The target was a DUF3783 domain-containing protein from Lachnospiraceae.

Target sequence: MIKTNGEQVLLYGMKDLEKERRLKGILIRMGVRIKNVSFTQCGEKVGYLAGIKGFEPNVSMEEKEPVQEEMMILKGFSNMRLDLLLKEMKKNNARVDLKAIITENNQHWNLWELSEELRKEHEAMKQS

Starting minibinder sequence: SEEEERELRKELARLKKLAEKYRRLYRLYLQGRLPKEEYGKVEKNFDEYIEVLERIKDIEAEL

Backbone model:
């Protein structure tokens, strides 16, 4: 029998080691699985990185610069658990600007594609 | 008192509904499904969203 905890966070490109420690502390206390994503995996689909069935590793080799921004990708959070996560992140000064929930659409994107969309959304939100 | 508890439960119901409203917008934003005309609401309301969540926690602890 395979049992899965549905809650997972993919962390990419954290630049501030103290903030990363605080954020991981929150996730560990909440019982959320943490997947650290390497800068060499930008070409991998989000679905593959998150362990979703039906995704294969990308075998193509691209000479493209890694995504330069930190990102946080959420999988399996209920409304109550998302509330808790966001409260704890604010309380602990663990802000990550580029955040996403995995969807049927974005699970098929690699990190370059996802980061471009998140960057646009974040800038549009801040300008409002 | 019973009156104080009743007022707290009334406020709790109001805050929970407000939290649902803010959460729905933020969740759509995280999913990339929020219409662009709603983006300003997400930014403007985020601090209030967190404050509402904290107030809910405080009230529940008193009940």
């Amino acid at each position: 029998m395979i049992k899965t905890n549905g809650e997972q966070v993919l962390l990419y490109g954290m630049k501030d080691l103290e903030k990363e420690r605080r954020l991981k502390g929150i996730l560990i206390r909440m019982g959320v699985r943490i997947k650290n994503v390497s800068f060499t995996q930008c070409g991998e689909k989000v679905g593959y990185l998150a362990g979703i069935k039906g995704f294969e590793p990308n075998v193509s080799m691209e000479e493209k610069e890694p995504v330069q921004e930190e990102m946080m990708i959420l999988k399996g959070f209920s409304n109550m658990r998302l509330d808790l996560l966001l409260k704890e992140m604010k309380k602990n000064n663990a802000r990550v600007d580029l955040k996403a929930i995995i969807t049927e659409n974005n699970q098929h994107w690699n990190l370059w594609e996802l980061s471009e969309e998140l960057r646009k959304e974040h800038e549009a939100m801040k300008q409002s | 008192s019973e009156e104080e508890e009743r007022e707290l439960r009334k406020e709790l119901a109001r805050l929970k509904k407000l939290a649902e409203k803010y959460r729905r917008l933020y969740r759509l934003y995280l999913q990339g499904r929020l219409p662009k005309e709603e983006y300003g609401k997400v930014e403007k309301n985020f601090d209030e969203y967190i404050e509402v969540l904290e107030r809910i926690k405080d009230i529940e602890a008193e009940l």

All structures and outcomes described here were computed, and none was measured.

## Variant 1

Variant Tyr39Trp, assessed against the target, showed a large predicted loss in affinity. Binder Tyr39, on helix 2, had rested against target Glu121, Ala124 and Met125. Tryptophan lost Met125, and binder Tyr26 stopped packing against target Lys99, suggesting that the larger ring disturbed the fit. The starting sequence remained the working design.

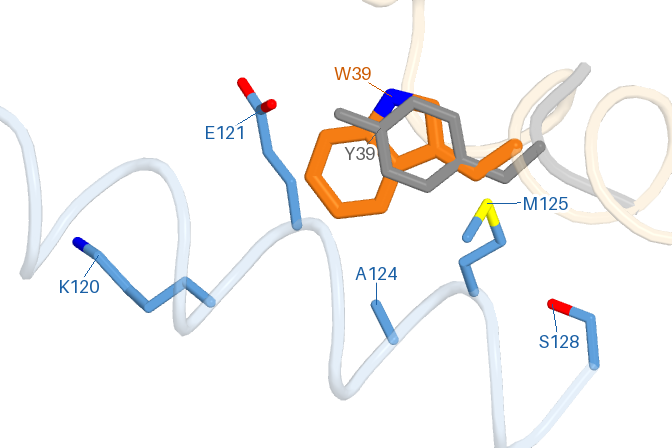
Tyr39Trp is shown with the old side chain in gray, the new in orange, and target residues including Glu121, Ala124 and Met125 in blue. In every panel, a dashed line is a polar contact in that particular model; only those that persist from model to model count as bonds in the text.

## Variant 2

The Gln31Asn + Tyr39Glu variant was predicted to bind far less strongly and was dropped. It could not be placed reliably on the target. Binder Gln31, on helix 1, had contacted target Ile101 and Thr103, which the shorter asparagine may not have reached. Glutamate at position 39 may also have repelled target Glu121, but the effects could not be separated.

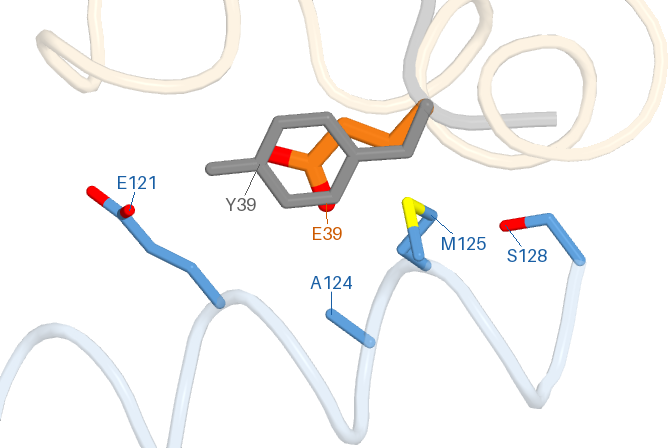
Tyr39Glu is overlaid on the earlier pose near target Glu121, Ala124 and Met125.

## Variant 3

Modelling marked Tyr26Arg + Leu30His as a much worse binder, with no dependable bound arrangement. On binder helix 1, Tyr26 had touched target Leu86 and hydrogen-bonded to target Lys99. Binder Leu30 had nestled among target Leu82, Lys99 and Ile101, sharing a backbone hydrogen bond with the last. Positive charge near a lysine, or a polar ring among hydrophobic groups, could explain the loss. Neither edit was kept.

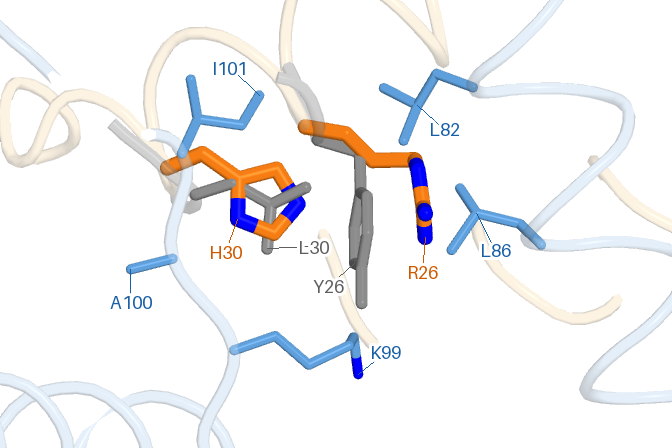
Tyr26Arg + Leu30His is overlaid on the earlier pose near target Leu82, Leu86, Lys99 and Ile101.

## Variant 4

With Arg23Gln + Tyr29Leu in helix 1, the binder was expected to bind far worse, and the pair was discarded. Binder Gln23 still met target Asn79 and Asp83, but the salt bridge to Asp83 became a hydrogen bond. Binder Leu29 still touched target Glu121 and Met125. Losing either the charge pairing or the broad aromatic face may have outweighed a new hydrogen bond from binder Arg27 to target Asn79.

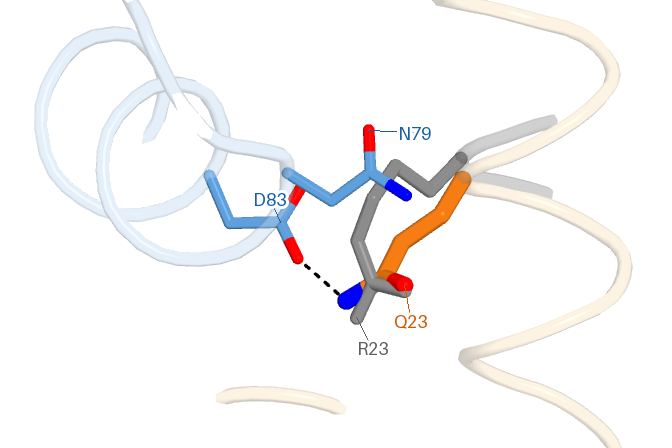
Arg23Gln is shown beside target Asn79 and Asp83.

## Variant 5

Variant Lys57Glu gave a predicted gain in affinity and became the working design. Binder Lys57, on helix 2, had only grazed target Lys87, whereas glutamate formed a salt bridge with it. Turning a like charge into an opposite one probably accounted for the gain. Binder Glu54 gave up its own bridge to that lysine, while binder Glu43 gained one with target Arg95.

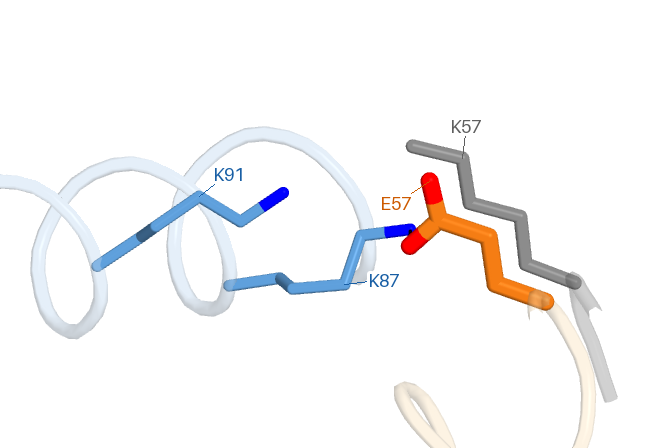
Lys57Glu is shown beside target Lys87 and Lys91.

## Variant 6

The Tyr39Trp variant, now built on Lys57Glu, was computed to bind less strongly and was not kept. Both rings contacted target Glu121 and Ala124. The backbone of binder Gly40 gained a hydrogen bond to target Ser128, but binder Tyr29 left target Met125 and the bridge to target Arg95 disappeared. As before, the extra bulk appeared to unsettle packing around target Met125.

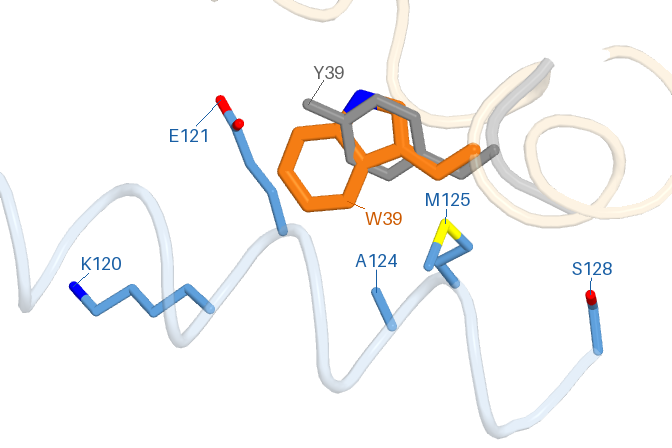
Tyr39Trp is shown with target Glu121, Ala124, Met125 and Ser128.

## Variant 7

The prediction classed Tyr26Asp + Leu53Phe as a far worse binder whose position on the target was uncertain, so the working design stood. Aspartate removed the binder ring that had lain against target Leu86 and Lys99. On helix 2, phenylalanine may have crowded the space that binder Leu53 had filled beside target Asp83 and Lys87. Either edit could have been responsible.

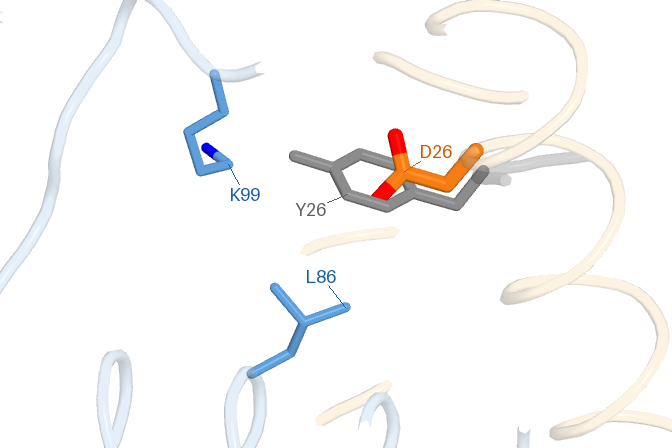
Tyr26Asp is overlaid on the earlier pose near target Leu86 and Lys99.

## Variant 8

With Phe46Trp + Ile50Thr in helix 2, modelled binding was much worse, and the edits were set aside. No trustworthy complex emerged. Binder Phe46 and Ile50 had both leaned on target Leu86, with the isoleucine also reaching target Lys90. Enlarging one side chain while making the other smaller and more polar plausibly spoiled this hydrophobic patch.

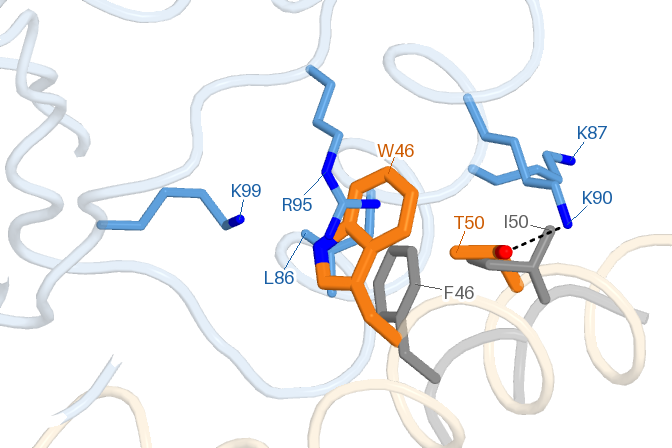
Phe46Trp + Ile50Thr is shown with target residues including Leu86, Lys87 and Lys90.

## Variant 9

Variant Tyr26Asp + Asp47Trp showed a large computed loss in affinity and was rejected. Its binding mode was unresolved. Besides removing the ring of binder Tyr26, it removed the helix 2 carboxylate that had paired with target Lys90. The recurring losses suggested that Tyr26 mattered, although it was never edited alone.

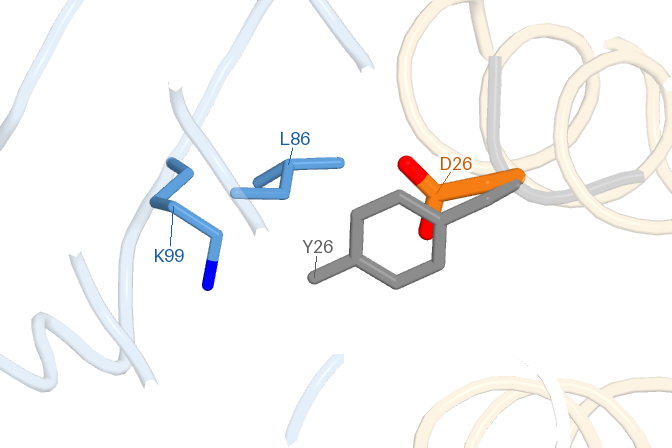
Tyr26Asp is superimposed on the earlier pose beside target Leu86 and Lys99.

## Variant 10

The Lys36Arg + Glu43Ser variant was predicted to bind more strongly, and both helix 2 edits joined the working design. Binder Lys36 had made no lasting contact, whereas arginine reached target Ala124. Binder Ser43 stayed against target Met125 but gave up the salt bridge to target Arg95, which therefore seemed dispensable. Binder Tyr29 also regained contact with target Glu121. The added packing may have helped, though neither edit could be credited alone.

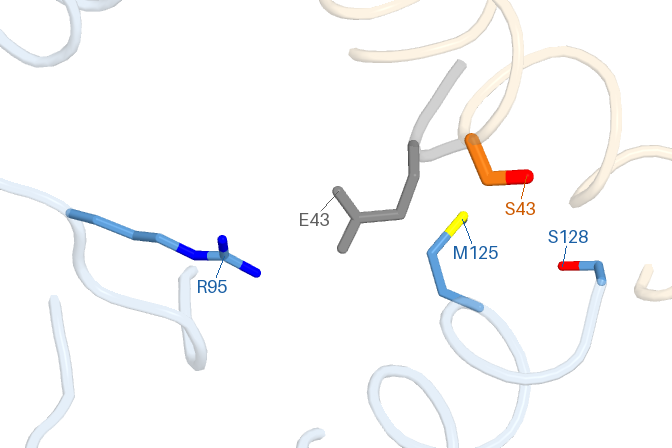
Glu43Ser is shown with target Arg95, Met125 and Ser128.

## Variant 11

Modelling identified Ser43Ile + Glu54Tyr as probably a worse binder, and it was not carried forward. Binder Ile43 touched target Met125, as serine had. Further along helix 2, binder Tyr54 kept contact with target Lys87 and added hydrogen bonds to the backbone of target Lys87 and Lys91. These contacts did not explain the loss.

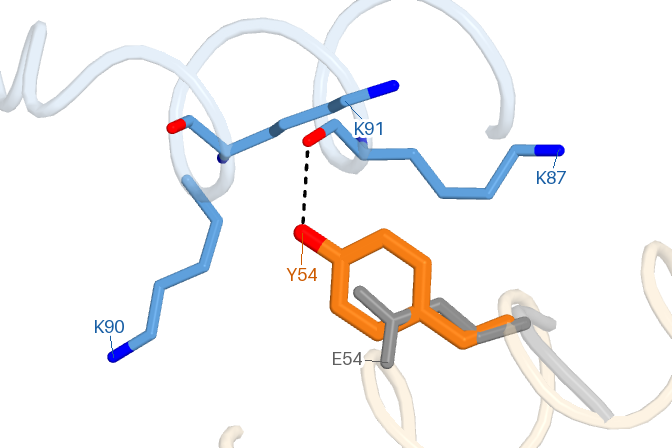
Glu54Tyr is shown with target Lys87, Lys90 and Lys91.

## Variant 12

With Arg23Lys + Gln31Leu in place, the binder was expected to bind far worse, and no reliable placement was found. Lysine kept the charge of binder Arg23 but lacked its guanidinium group, which is well shaped to pair with a carboxylate such as target Asp83. Leucine removed the amide of binder Gln31 beside target Ile101 and Thr103. Either difference may have mattered, and both edits were dropped.

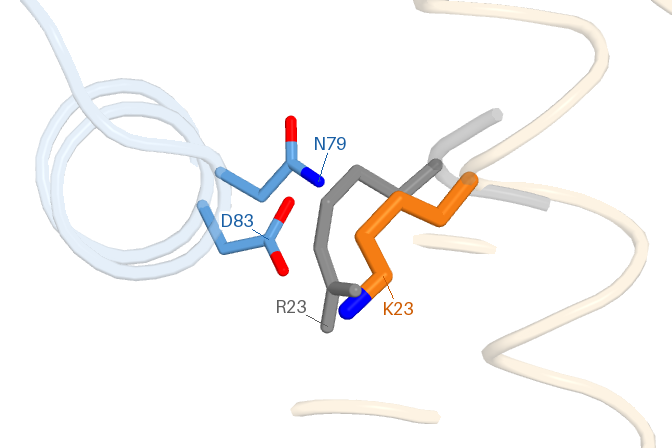
Arg23Lys is overlaid on the earlier pose near target Asn79 and Asp83.

## Variant 13

Variant Arg27Lys + Leu53Val produced a predicted gain in affinity and became the working design. On helix 1, binder Lys27 lost arginine's hydrogen bonds to the backbone of target Phe77 and Ser78. It retained the bond to target Asn79 and the packing against target Leu82 and Ile101. Binder Val53, like leucine, met target Asp83 and Lys87.

Nearby, binder Tyr49 settled against target Asp83, and binder Glu54 left target Lys87 for a salt bridge with target Lys91. The smaller side chains may together have allowed a better fit, even though binder Leu30 lost target Leu82 and binder Glu57 approached the like-charged target Glu88.

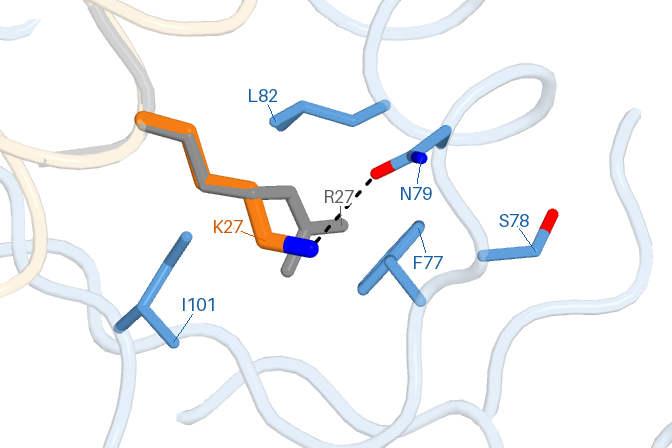
Arg27Lys is shown with target Phe77, Ser78, Asn79, Leu82 and Ile101.

## Variant 14

The Glu57Asp variant was computed to bind about as strongly, so the working design kept glutamate. The shorter acid preserved the salt bridge to target Lys87 and no longer lay close to target Glu88, while binder Glu54 lost its bridge to target Lys91. Negative charge seemed to matter more than length at position 57.

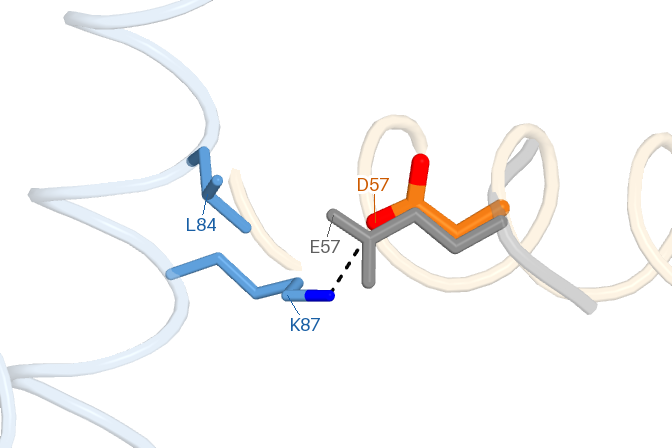
Glu57Asp is shown beside target Leu84 and Lys87.

## Variant 15

The prediction marked Val42Tyr as a much worse binder, and valine was retained. This helix 2 position contacted target Met125 with either side chain, but in the variant binder Lys27 lost its packing against target Ile101. The large ring may have acted as a wedge, shifting the binder where a compact residue had fitted.

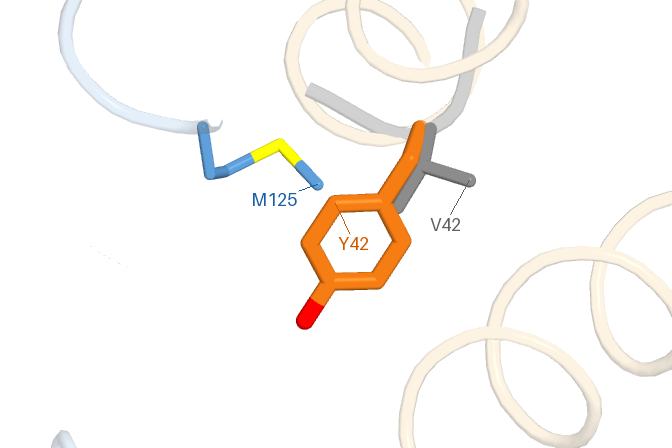
Val42Tyr is shown beside target Met125.

## Variant 16

With Gly32Lys + Val42Trp in place, modelled binding was far worse, leaving the working design unchanged. The complex had no well-defined geometry. Binder Gly32, in the loop between the helices, had only brushed target Glu121. Crowding of target Met125 by tryptophan would agree with the Val42Tyr result, although losing glycine's flexibility could also have contributed.

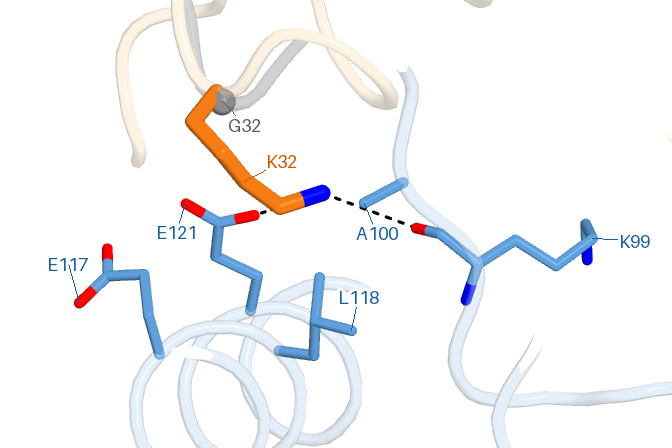
Gly32Lys is shown with target residues including Lys99, Glu117 and Glu121.

## Final design

The best design overall was variant 13, which carried Arg27Lys + Lys36Arg + Glu43Ser + Leu53Val + Lys57Glu. It was predicted to bind far better than the starting design, and its interface was modelled with confidence.

Final sequence: SEEEERELRKELARLKKLAEKYRRLYKLYLQGRLPREEYGKVSKNFDEYIEVVERIEDIEAEL

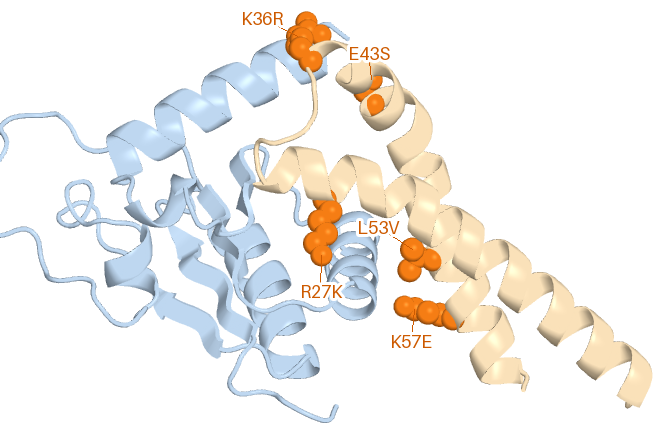
The final complex is shown with the target in pale blue, the binder in pale orange, and side chains that differ from the start as orange spheres.

## What the predictions favored

On binder helix 1, the predictions favored arginine at position 23 against target Asp83, tyrosine at 26 against target Leu86 and Lys99, and tyrosine at 29 against target Glu121 and Met125. Binder Lys27, Leu30 and Gln31 gathered around target Ile101. These preferences all came from paired edits, so their individual weights remained uncertain.

On binder helix 2, they favored tyrosine at 39 and compact valine at 42 around target Met125. An acid at 57, facing target Lys87, gave the only gain traced to a single edit. The best design also kept binder Tyr49 and Ile50 over target Leu86, and acids at 47 and 54 opposite target Lys90 and Lys91. Binder Arg36 with Ser43, and Lys27 with Val53, were favored as pairs.

The clearest changes to avoid were larger aromatic side chains at binder positions 39 and 42. Pairs that replaced binder Arg23, Tyr26 or Gln31 also consistently brought large predicted losses. Overall, the predictions favored close, uncrowded packing on the target's hydrophobic residues, with acidic side chains facing its lysine-rich helix.